Biochemist: The target is a penicillin-binding protein from Providencia, possibly just one domain: MKITITISDGTVPAKSYDAFTDELRARVLEVYPGSDLYIIHDSGATTFETSGFHNDKEVHIVLHELVEDVLHHGHWSN

The starting binder is an antibody Fv: VH: QVQLVQSGAEVKKPGASVKVSCKAFGYTFTYVGIHWVRQAPGQGLEWVGWIYPSIGLTRYAQKFQGRVTMTRDTSISTAYMELSRLRSDDTAVYYCARTAFGKGLALASWGQGTMVTVSS VL: DIQMTQSPSSVSASVGDRVTIACQASQYINNYLNWYQQRPGKAPQLLIYAANKLESGVPSRFSGSGSGTDFTLTINSLQPEDFATYYCQQYYEYPLTFGGGTKLEIK

Predicted starting complex, target first:
Amino acid sequence: MKITITISDGTVPAKSYDAFTDELRARVLEVYPGSDLYIIHDSGATTFETSGFHNDKEVHIVLHELVEDVLHHGHWSN
Amino acid sequence: QVQLVQSGAEVKKPGASVKVSCKAFGYTFTYVGIHWVRQAPGQGLEWVGWIYPSIGLTRYAQKFQGRVTMTRDTSISTAYMELSRLRSDDTAVYYCARTAFGKGLALASWGQGTMVTVSS
Amino acid sequence: DIQMTQSPSSVSASVGDRVTIACQASQYINNYLNWYQQRPGKAPQLLIYAANKLESGVPSRFSGSGSGTDFTLTINSLQPEDFATYYCQQYYEYPLTFGGGTKLEIK
Repeated sequence: MKITITISDGTVPAKSYDAFTDELRARVLEVYPGSDLYIIHDSGATTFETSGFHNDKEVHIVLHELVEDVLHHGHWSN
Repeated sequence: QVQLVQSGAEVKKPGASVKVSCKAFGYTFTYVGIHWVRQAPGQGLEWVGWIYPSIGLTRYAQKFQGRVTMTRDTSISTAYMELSRLRSDDTAVYYCARTAFGKGLALASWGQGTMVTVSS
Repeated sequence: DIQMTQSPSSVSASVGDRVTIACQASQYINNYLNWYQQRPGKAPQLLIYAANKLESGVPSRFSGSGSGTDFTLTINSLQPEDFATYYCQQYYEYPLTFGGGTKLEIK
């Protein structure tokens, strides 16, 4: 199972990219253990690409919820 | 100090339901998952399911699908497991346990356990 | 589901002995394996995570090794407090599954 999360530049301050990425990685792998997870920061829109899952639409919904939760309630902003 | 405190022992008849609570202390409840693991007398550990408190996502072992419901109340840092249509072979100690950030799905802290006895 | 097979189911040993417990997965699980100790009447406690990493506060006489499908817990110089049941658990995929346990008893 493979997951690629592209985070739009400007979503978090550049100095916080590593902390945000580390927190997001830990949370995603708790839901989808054993997945090959890639988190990329790029100029485009925030996107989710997945392969090997039975229902990609459900996975994308969960990934969106996790990103939003980390943004608003994550410990990275400290 | 991280601590998980579970509700007290329960005695139930076959066909009833039980709801076990697990209150979390000493960490941010929503950051990590809560797992439920049971142990029948003299037997090994059996994973029942899991809830991720921040978004309420659940997964259950197949043998419990349709009989177990896991919920949480984030305002009081409490997770719940409800098991319905109880049978005598559901008699076990039920543990809640949490993962820890950076340790994968290692169950780093465990509650004290809740004995559920199902007898006719 | 991934089946976890522990051996032996029980072992008798003396204080000071070296004990080795095996755990085998029914499929490749990388290093996604944990070890727990459970003393009689107590909740399990994490000993080792990620196959070979010691949990904080665990004595260095405990060590874990292996990857893929074959894993080992080793206890060097057995102490009285080590007489307990030991479980492996995989976390490569849901459902999480445990080995059947290994009971370590005083000879």

Where do they meet?

Structural biologist: On the target's helical stretches from Asp22 to Val31 and Val62 to Asp69, plus loop residues Tyr32, Pro33, Gly34 and His75. Binder residues carry VH or VL, unlabelled residues are the target's, and numbering is sequential along each chain. The structures and the effects of every swap are computed predictions, not measurements.

Biochemist: What does VH L105H do?

Structural biologist: This CDR-H3 leucine rests against Glu30 and Pro33. With histidine, predicted binding is far weaker. No reliable pose emerges, so I can only suggest that a rigid ring fits this spot poorly. The starting design remains the template, the best so far, on which each mutant is built.

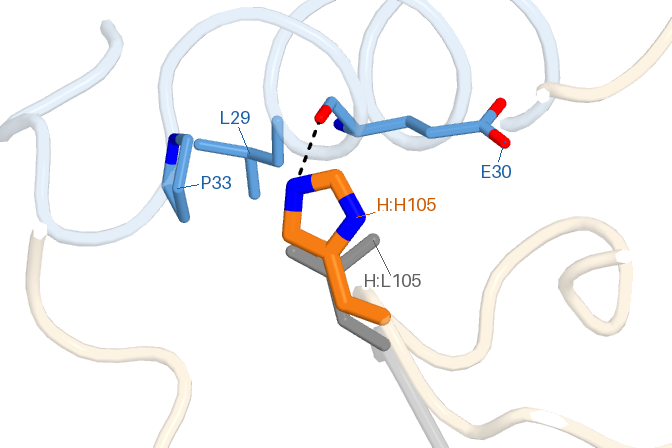
VH L105H near target Leu29, Glu30 and Pro33, with the old side chain gray, the new one orange and target residues blue. Throughout, dashed lines are the polar contacts of just the one model drawn; the discussion ignores those that don't recur across predictions.

Biochemist: And VL Y92K?

Structural biologist: The tyrosine, in CDR-L3, lies against Gly34. Predicted affinity rises sharply, and this mutant becomes the template. Lysine only grazes Pro33 and Gly34, while VH Tyr31 gains contact with Arg27 and VH Leu57 leaves Val31. Removing the bulky ring may let the Fv settle better.

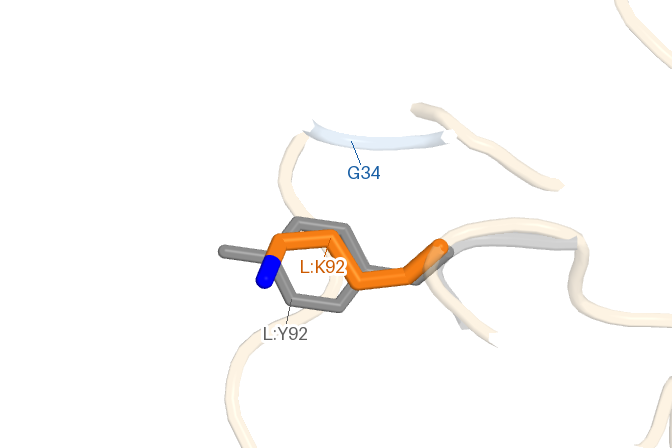
VL Y92K beside target Gly34.

Biochemist: What about VH R59L?

Structural biologist: That CDR-H2 arginine hydrogen-bonds to the backbone of Val31. Predicted binding is weaker, so the template stands. Leucine finds no lasting contact; VH Leu57 returns to Val31, and VH Tyr31 loses Arg27. A purely hydrophobic side chain may be ill suited to this position.

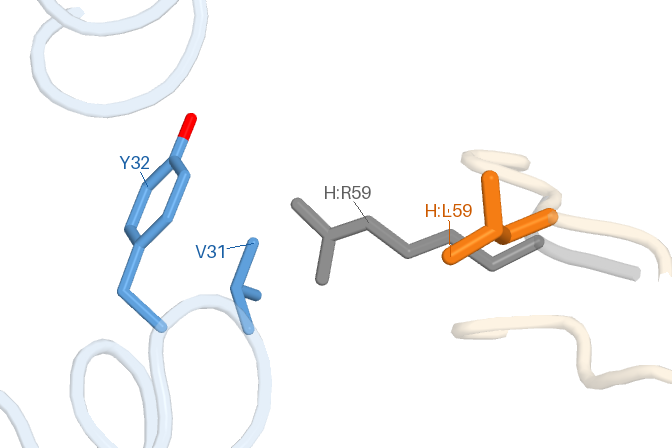
VH R59L near target Val31 and Tyr32.

Biochemist: Suppose VH I34M, VH A100G and VL Y94F come together.

Structural biologist: The VH residues, in CDR-H1 and CDR-H3, have no steady hold on the target. VL Tyr94, in CDR-L3, touches Pro33 and hydrogen-bonds to the backbone of Glu30. Predicted affinity is about unchanged, and the template stays. Phenylalanine keeps Pro33 but loses the bond. New contacts, including VH Tyr52 and VH Phe101 with Arg27, may compensate.

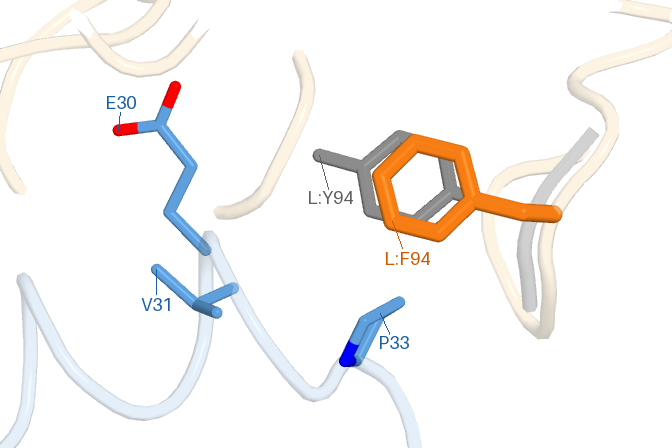
VL Y94F with target Glu30, Val31 and Pro33.

Biochemist: And VL Y94F alone?

Structural biologist: That removes just the hydroxyl bonded to Glu30. Predicted affinity falls, so the template keeps tyrosine. The ring still meets Pro33, but the bond is gone, and VH Trp50 also loses its contact with Glu30. The hydroxyl appears useful, and the previous mutant's VH swaps probably offset its loss.

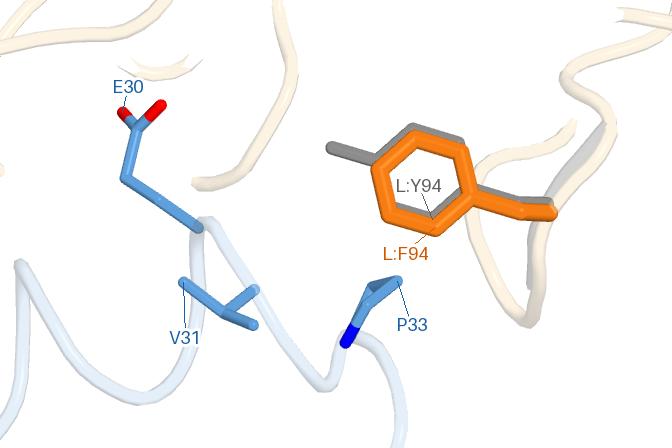
VL Y94F as a single swap, beside target Glu30, Val31 and Pro33.

Biochemist: How about VH Y31R with VL K92Q and VL Y94F?

Structural biologist: VH Tyr31, in CDR-H1, touches Arg27 and His75 and hydrogen-bonds to the latter. VL Lys92 skims Pro33 and Gly34, and VL Tyr94 holds Glu30 and Pro33. Predicted binding is stronger, and all three swaps enter the template.

VH Arg31 forms a salt bridge with Glu23 and still touches His75, though it sits near the likewise positive Arg27. VL Gln92 stays in light contact, and VL Phe94 keeps only Pro33. VH Thr28 gains His75, while VH Trp50 loses Glu30. The salt bridge is a plausible contributor, but its effect can't be separated from the glutamine's.

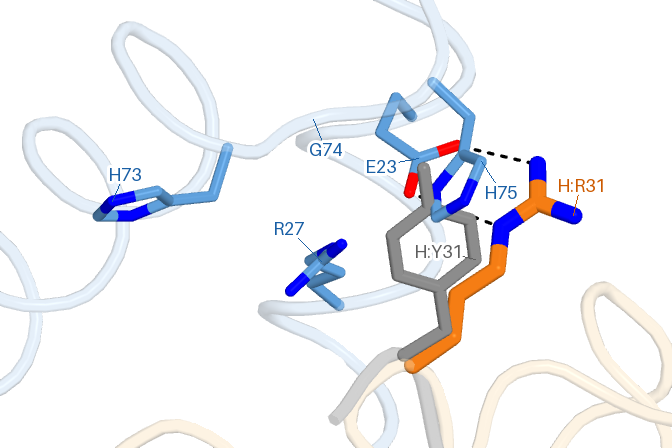
VH Y31R among target Glu23, Arg27, His73, Gly74 and His75.

Biochemist: What happens with VL F94L?

Structural biologist: The phenylalanine ring leans on Pro33. Predicted affinity falls steeply, and the swap is dropped. Leucine still reaches Pro33, but contacts shift elsewhere: despite some gains in CDR-H2, VH Arg31 loses its salt bridge and VH Tyr52 leaves Glu30. Aromatic rings pair well with proline, and this one may help orient the whole Fv.

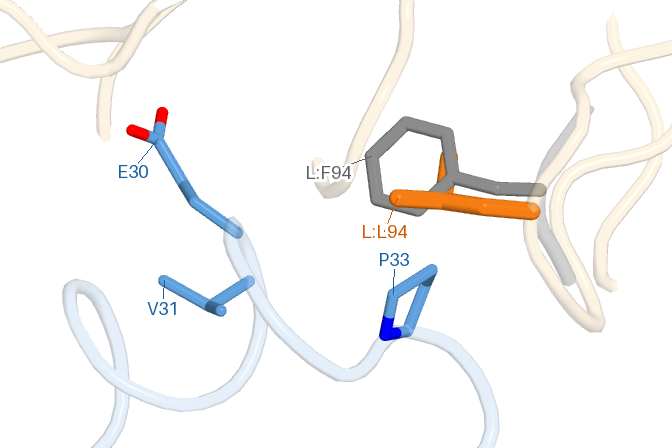
VL F94L near target Glu30, Val31 and Pro33.

Biochemist: And VH V32E?

Structural biologist: This CDR-H1 valine sits against Glu30. The mutant's predicted binding is much weaker, so valine stays. The new carboxylate lies close to that of Glu30, which loses its hydrogen bond to the VH Gly33 backbone and its contact with VH Tyr52. Charge repulsion likely outweighs the new bonds to Arg27 and Asp69.

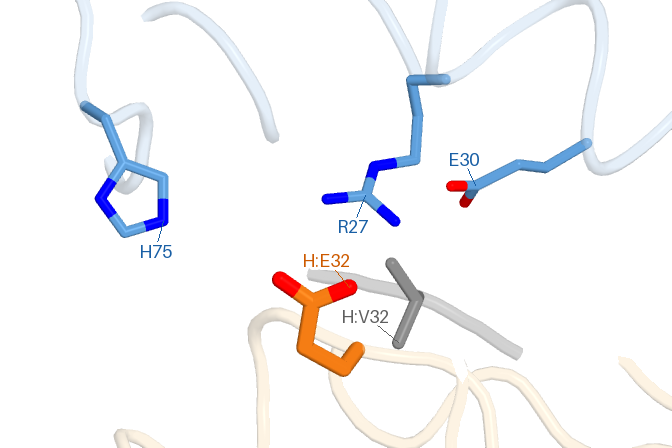
VH V32E with target Arg27, Glu30 and His75.

Biochemist: What of VH R31Y, VH T99I and VH L105D together?

Structural biologist: The arginine pairs with Glu23. In CDR-H3, the threonine hydrogen-bonds to Glu30, and the leucine touches Glu30 and Pro33. There is a large fall in predicted affinity, and none is kept. Tyrosine touches Glu23, Arg27 and His75 without a salt bridge, isoleucine meets Glu30 without a hydrogen bond, and aspartate puts negative charge beside it. Any of these could hurt, even though VH Trp50 gains a bond to Glu30.

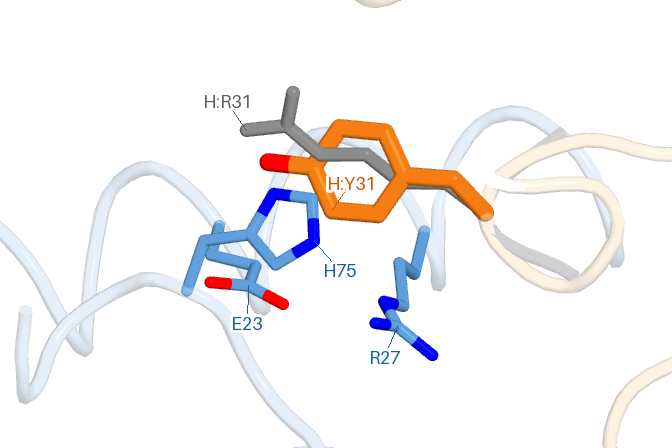
VH R31Y beside target Glu23, Arg27 and His75.

Biochemist: And VH G33V, VH A100Y and VH F101M?

Structural biologist: The CDR-H1 glycine bonds to Glu30 through its backbone. In CDR-H3, the alanine brushes Glu30, and the phenylalanine covers Glu23 and Ala26. Predicted binding is far weaker, leaving the template as it is. The pose is too uncertain to read. Larger side chains may crowd Glu30, or the lost ring may matter.

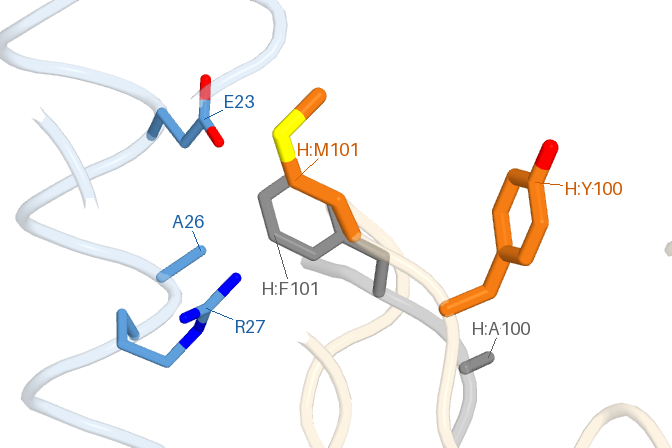
VH F101M and VH A100Y near target Glu23, Ala26 and Arg27.

Biochemist: How does VH S54D fare?

Structural biologist: That CDR-H2 serine hydrogen-bonds to Asp69. Predicted affinity falls a long way, and serine is retained. There is no dependable pose, but replacing a hydrogen-bond donor with an acid facing another acid would probably cause repulsion.

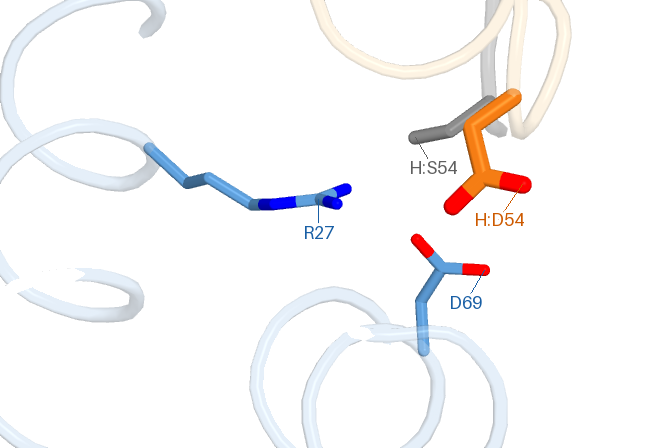
VH S54D laid onto the template's pose, with target Arg27 and Asp69.

Biochemist: What about VH R59H?

Structural biologist: Again, the arginine bonds to the backbone of Val31. Predicted binding is about the same, and the template keeps arginine. Histidine makes no steady contact, so that bond seems dispensable here. Its loss alone hardly explains the leucine result; polarity may matter more, though the template differs between the two mutants.

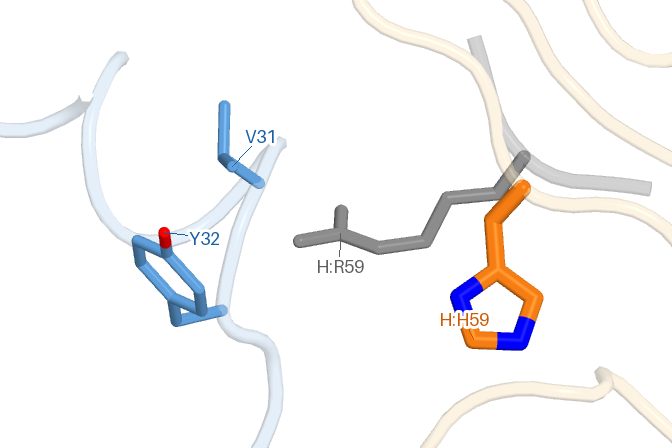
VH R59H beside target Val31 and Tyr32.

Biochemist: And VH G33D, VH Y52P and VH T99A?

Structural biologist: The glycine and threonine both hydrogen-bond to Glu30, while the CDR-H2 tyrosine spans Arg27, Glu30, Val31 and Leu66. Predicted affinity falls heavily, and the template holds. No trustworthy pose results. Adding an acid near Glu30, removing a hydroxyl and trading a broad ring for proline are all suspect, but I can't single one out.

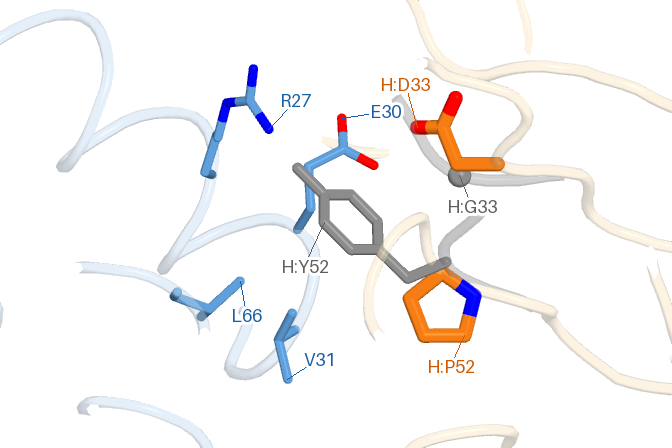
VH Y52P and VH G33D laid onto the template's pose, with target Arg27, Glu30, Val31 and Leu66.

Biochemist: What does VH L105N do?

Structural biologist: The leucine offers Glu30 and Pro33 only nonpolar contact. Predicted affinity rises, making this the template. Asparagine hydrogen-bonds to the backbone of Glu30, and VH Trp50 gains a bond to that residue too, while VH Arg59 lets go of Val31. A compact, neutral amide apparently supplies a polar partner without crowding or repulsion.

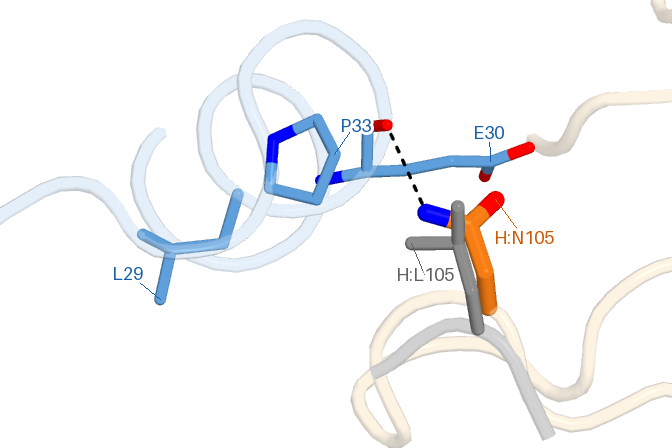
VH L105N near target Leu29, Glu30 and Pro33.

Biochemist: And VH N105E?

Structural biologist: That replaces the amide bonded to the Glu30 backbone. Predicted binding is weaker, so asparagine stays. Glutamate presses against Glu30, acid beside acid, and VH Trp50 loses its bond there, although VH Arg59 regains Val31. Repulsion and the missing donor are the likely causes.

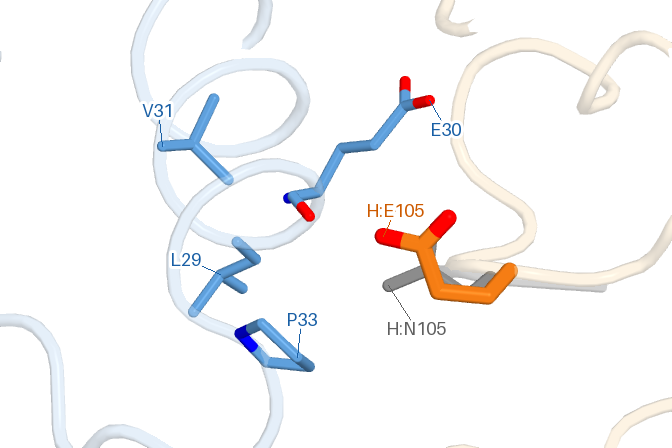
VH N105E with target Leu29, Glu30, Val31 and Pro33.

Biochemist: How about VH I55H?

Structural biologist: This CDR-H2 isoleucine nestles against Glu65 and Leu66. Predicted affinity falls sharply, and the swap is left out. Histidine touches Val62 and hydrogen-bonds to Glu65, but loses Leu66. VH Arg31 switches its salt bridge from Glu23 to Asp69, and VH Trp50 loses its bond to Glu30. The new polar contacts seem a poor exchange for hydrophobic packing that may keep the Fv aligned.

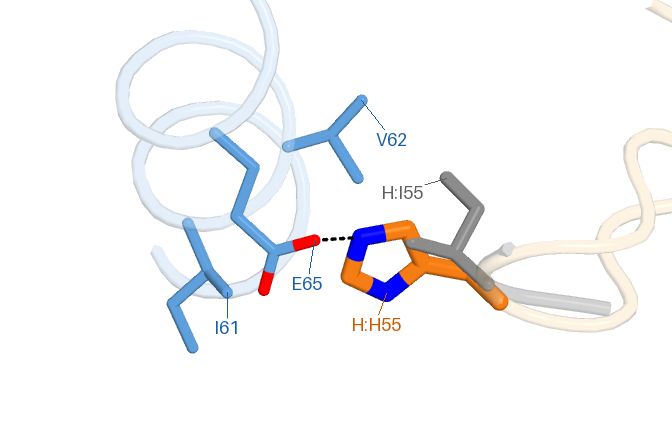
VH I55H, with the old binder laid onto the new pose, near target Ile61, Val62 and Glu65.

Biochemist: Which design comes out best overall?

Structural biologist: The one carrying VH Y31R, VH L105N, VL Y92Q and VL Y94F relative to the start. Its predicted binding is far stronger than the starting design's, and its interface is modelled with confidence. Its sequence is: VH: QVQLVQSGAEVKKPGASVKVSCKAFGYTFTRVGIHWVRQAPGQGLEWVGWIYPSIGLTRYAQKFQGRVTMTRDTSISTAYMELSRLRSDDTAVYYCARTAFGKGNALASWGQGTMVTVSS VL: DIQMTQSPSSVSASVGDRVTIACQASQYINNYLNWYQQRPGKAPQLLIYAANKLESGVPSRFSGSGSGTDFTLTINSLQPEDFATYYCQQYQEFPLTFGGGTKLEIK

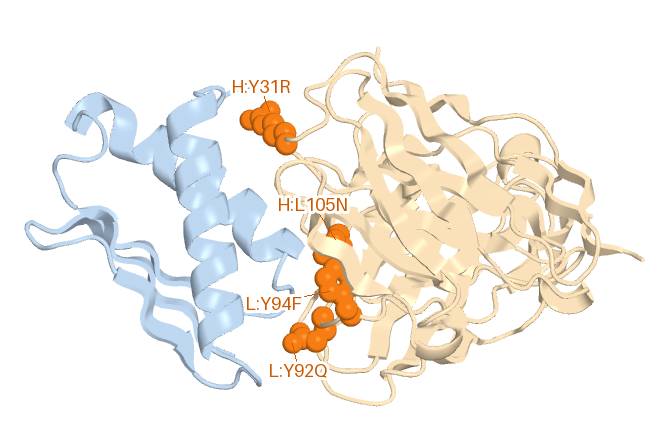
The whole final complex, with the target pale blue, the binder pale orange and side chains that differ from the start as orange spheres.

Biochemist: So what does this target want from a binder?

Structural biologist: The predictions favor neutral hydrogen-bond donors around Glu30: the VH Gly33 backbone, VH Trp50, VH Thr99 and VH Asn105. Around these they favor packing, with VH Tyr52 across the helices, VH Ile55 against Leu66, VH Phe101 over Glu23 and Ala26, and an aromatic ring at VL 94 against Pro33. They also favor arginine at VH 31 facing Glu23, something slimmer than tyrosine at VL 92, and probably a polar residue at VH 59. The evidence for VH 31, 33, 52, 99 and 101 comes from combined swaps, and that for VH 50 from contacts alone.

They argue against acids facing Glu30 or Asp69, histidine at VH 55 or VH 105, and leucine at VH 59 or VL 94.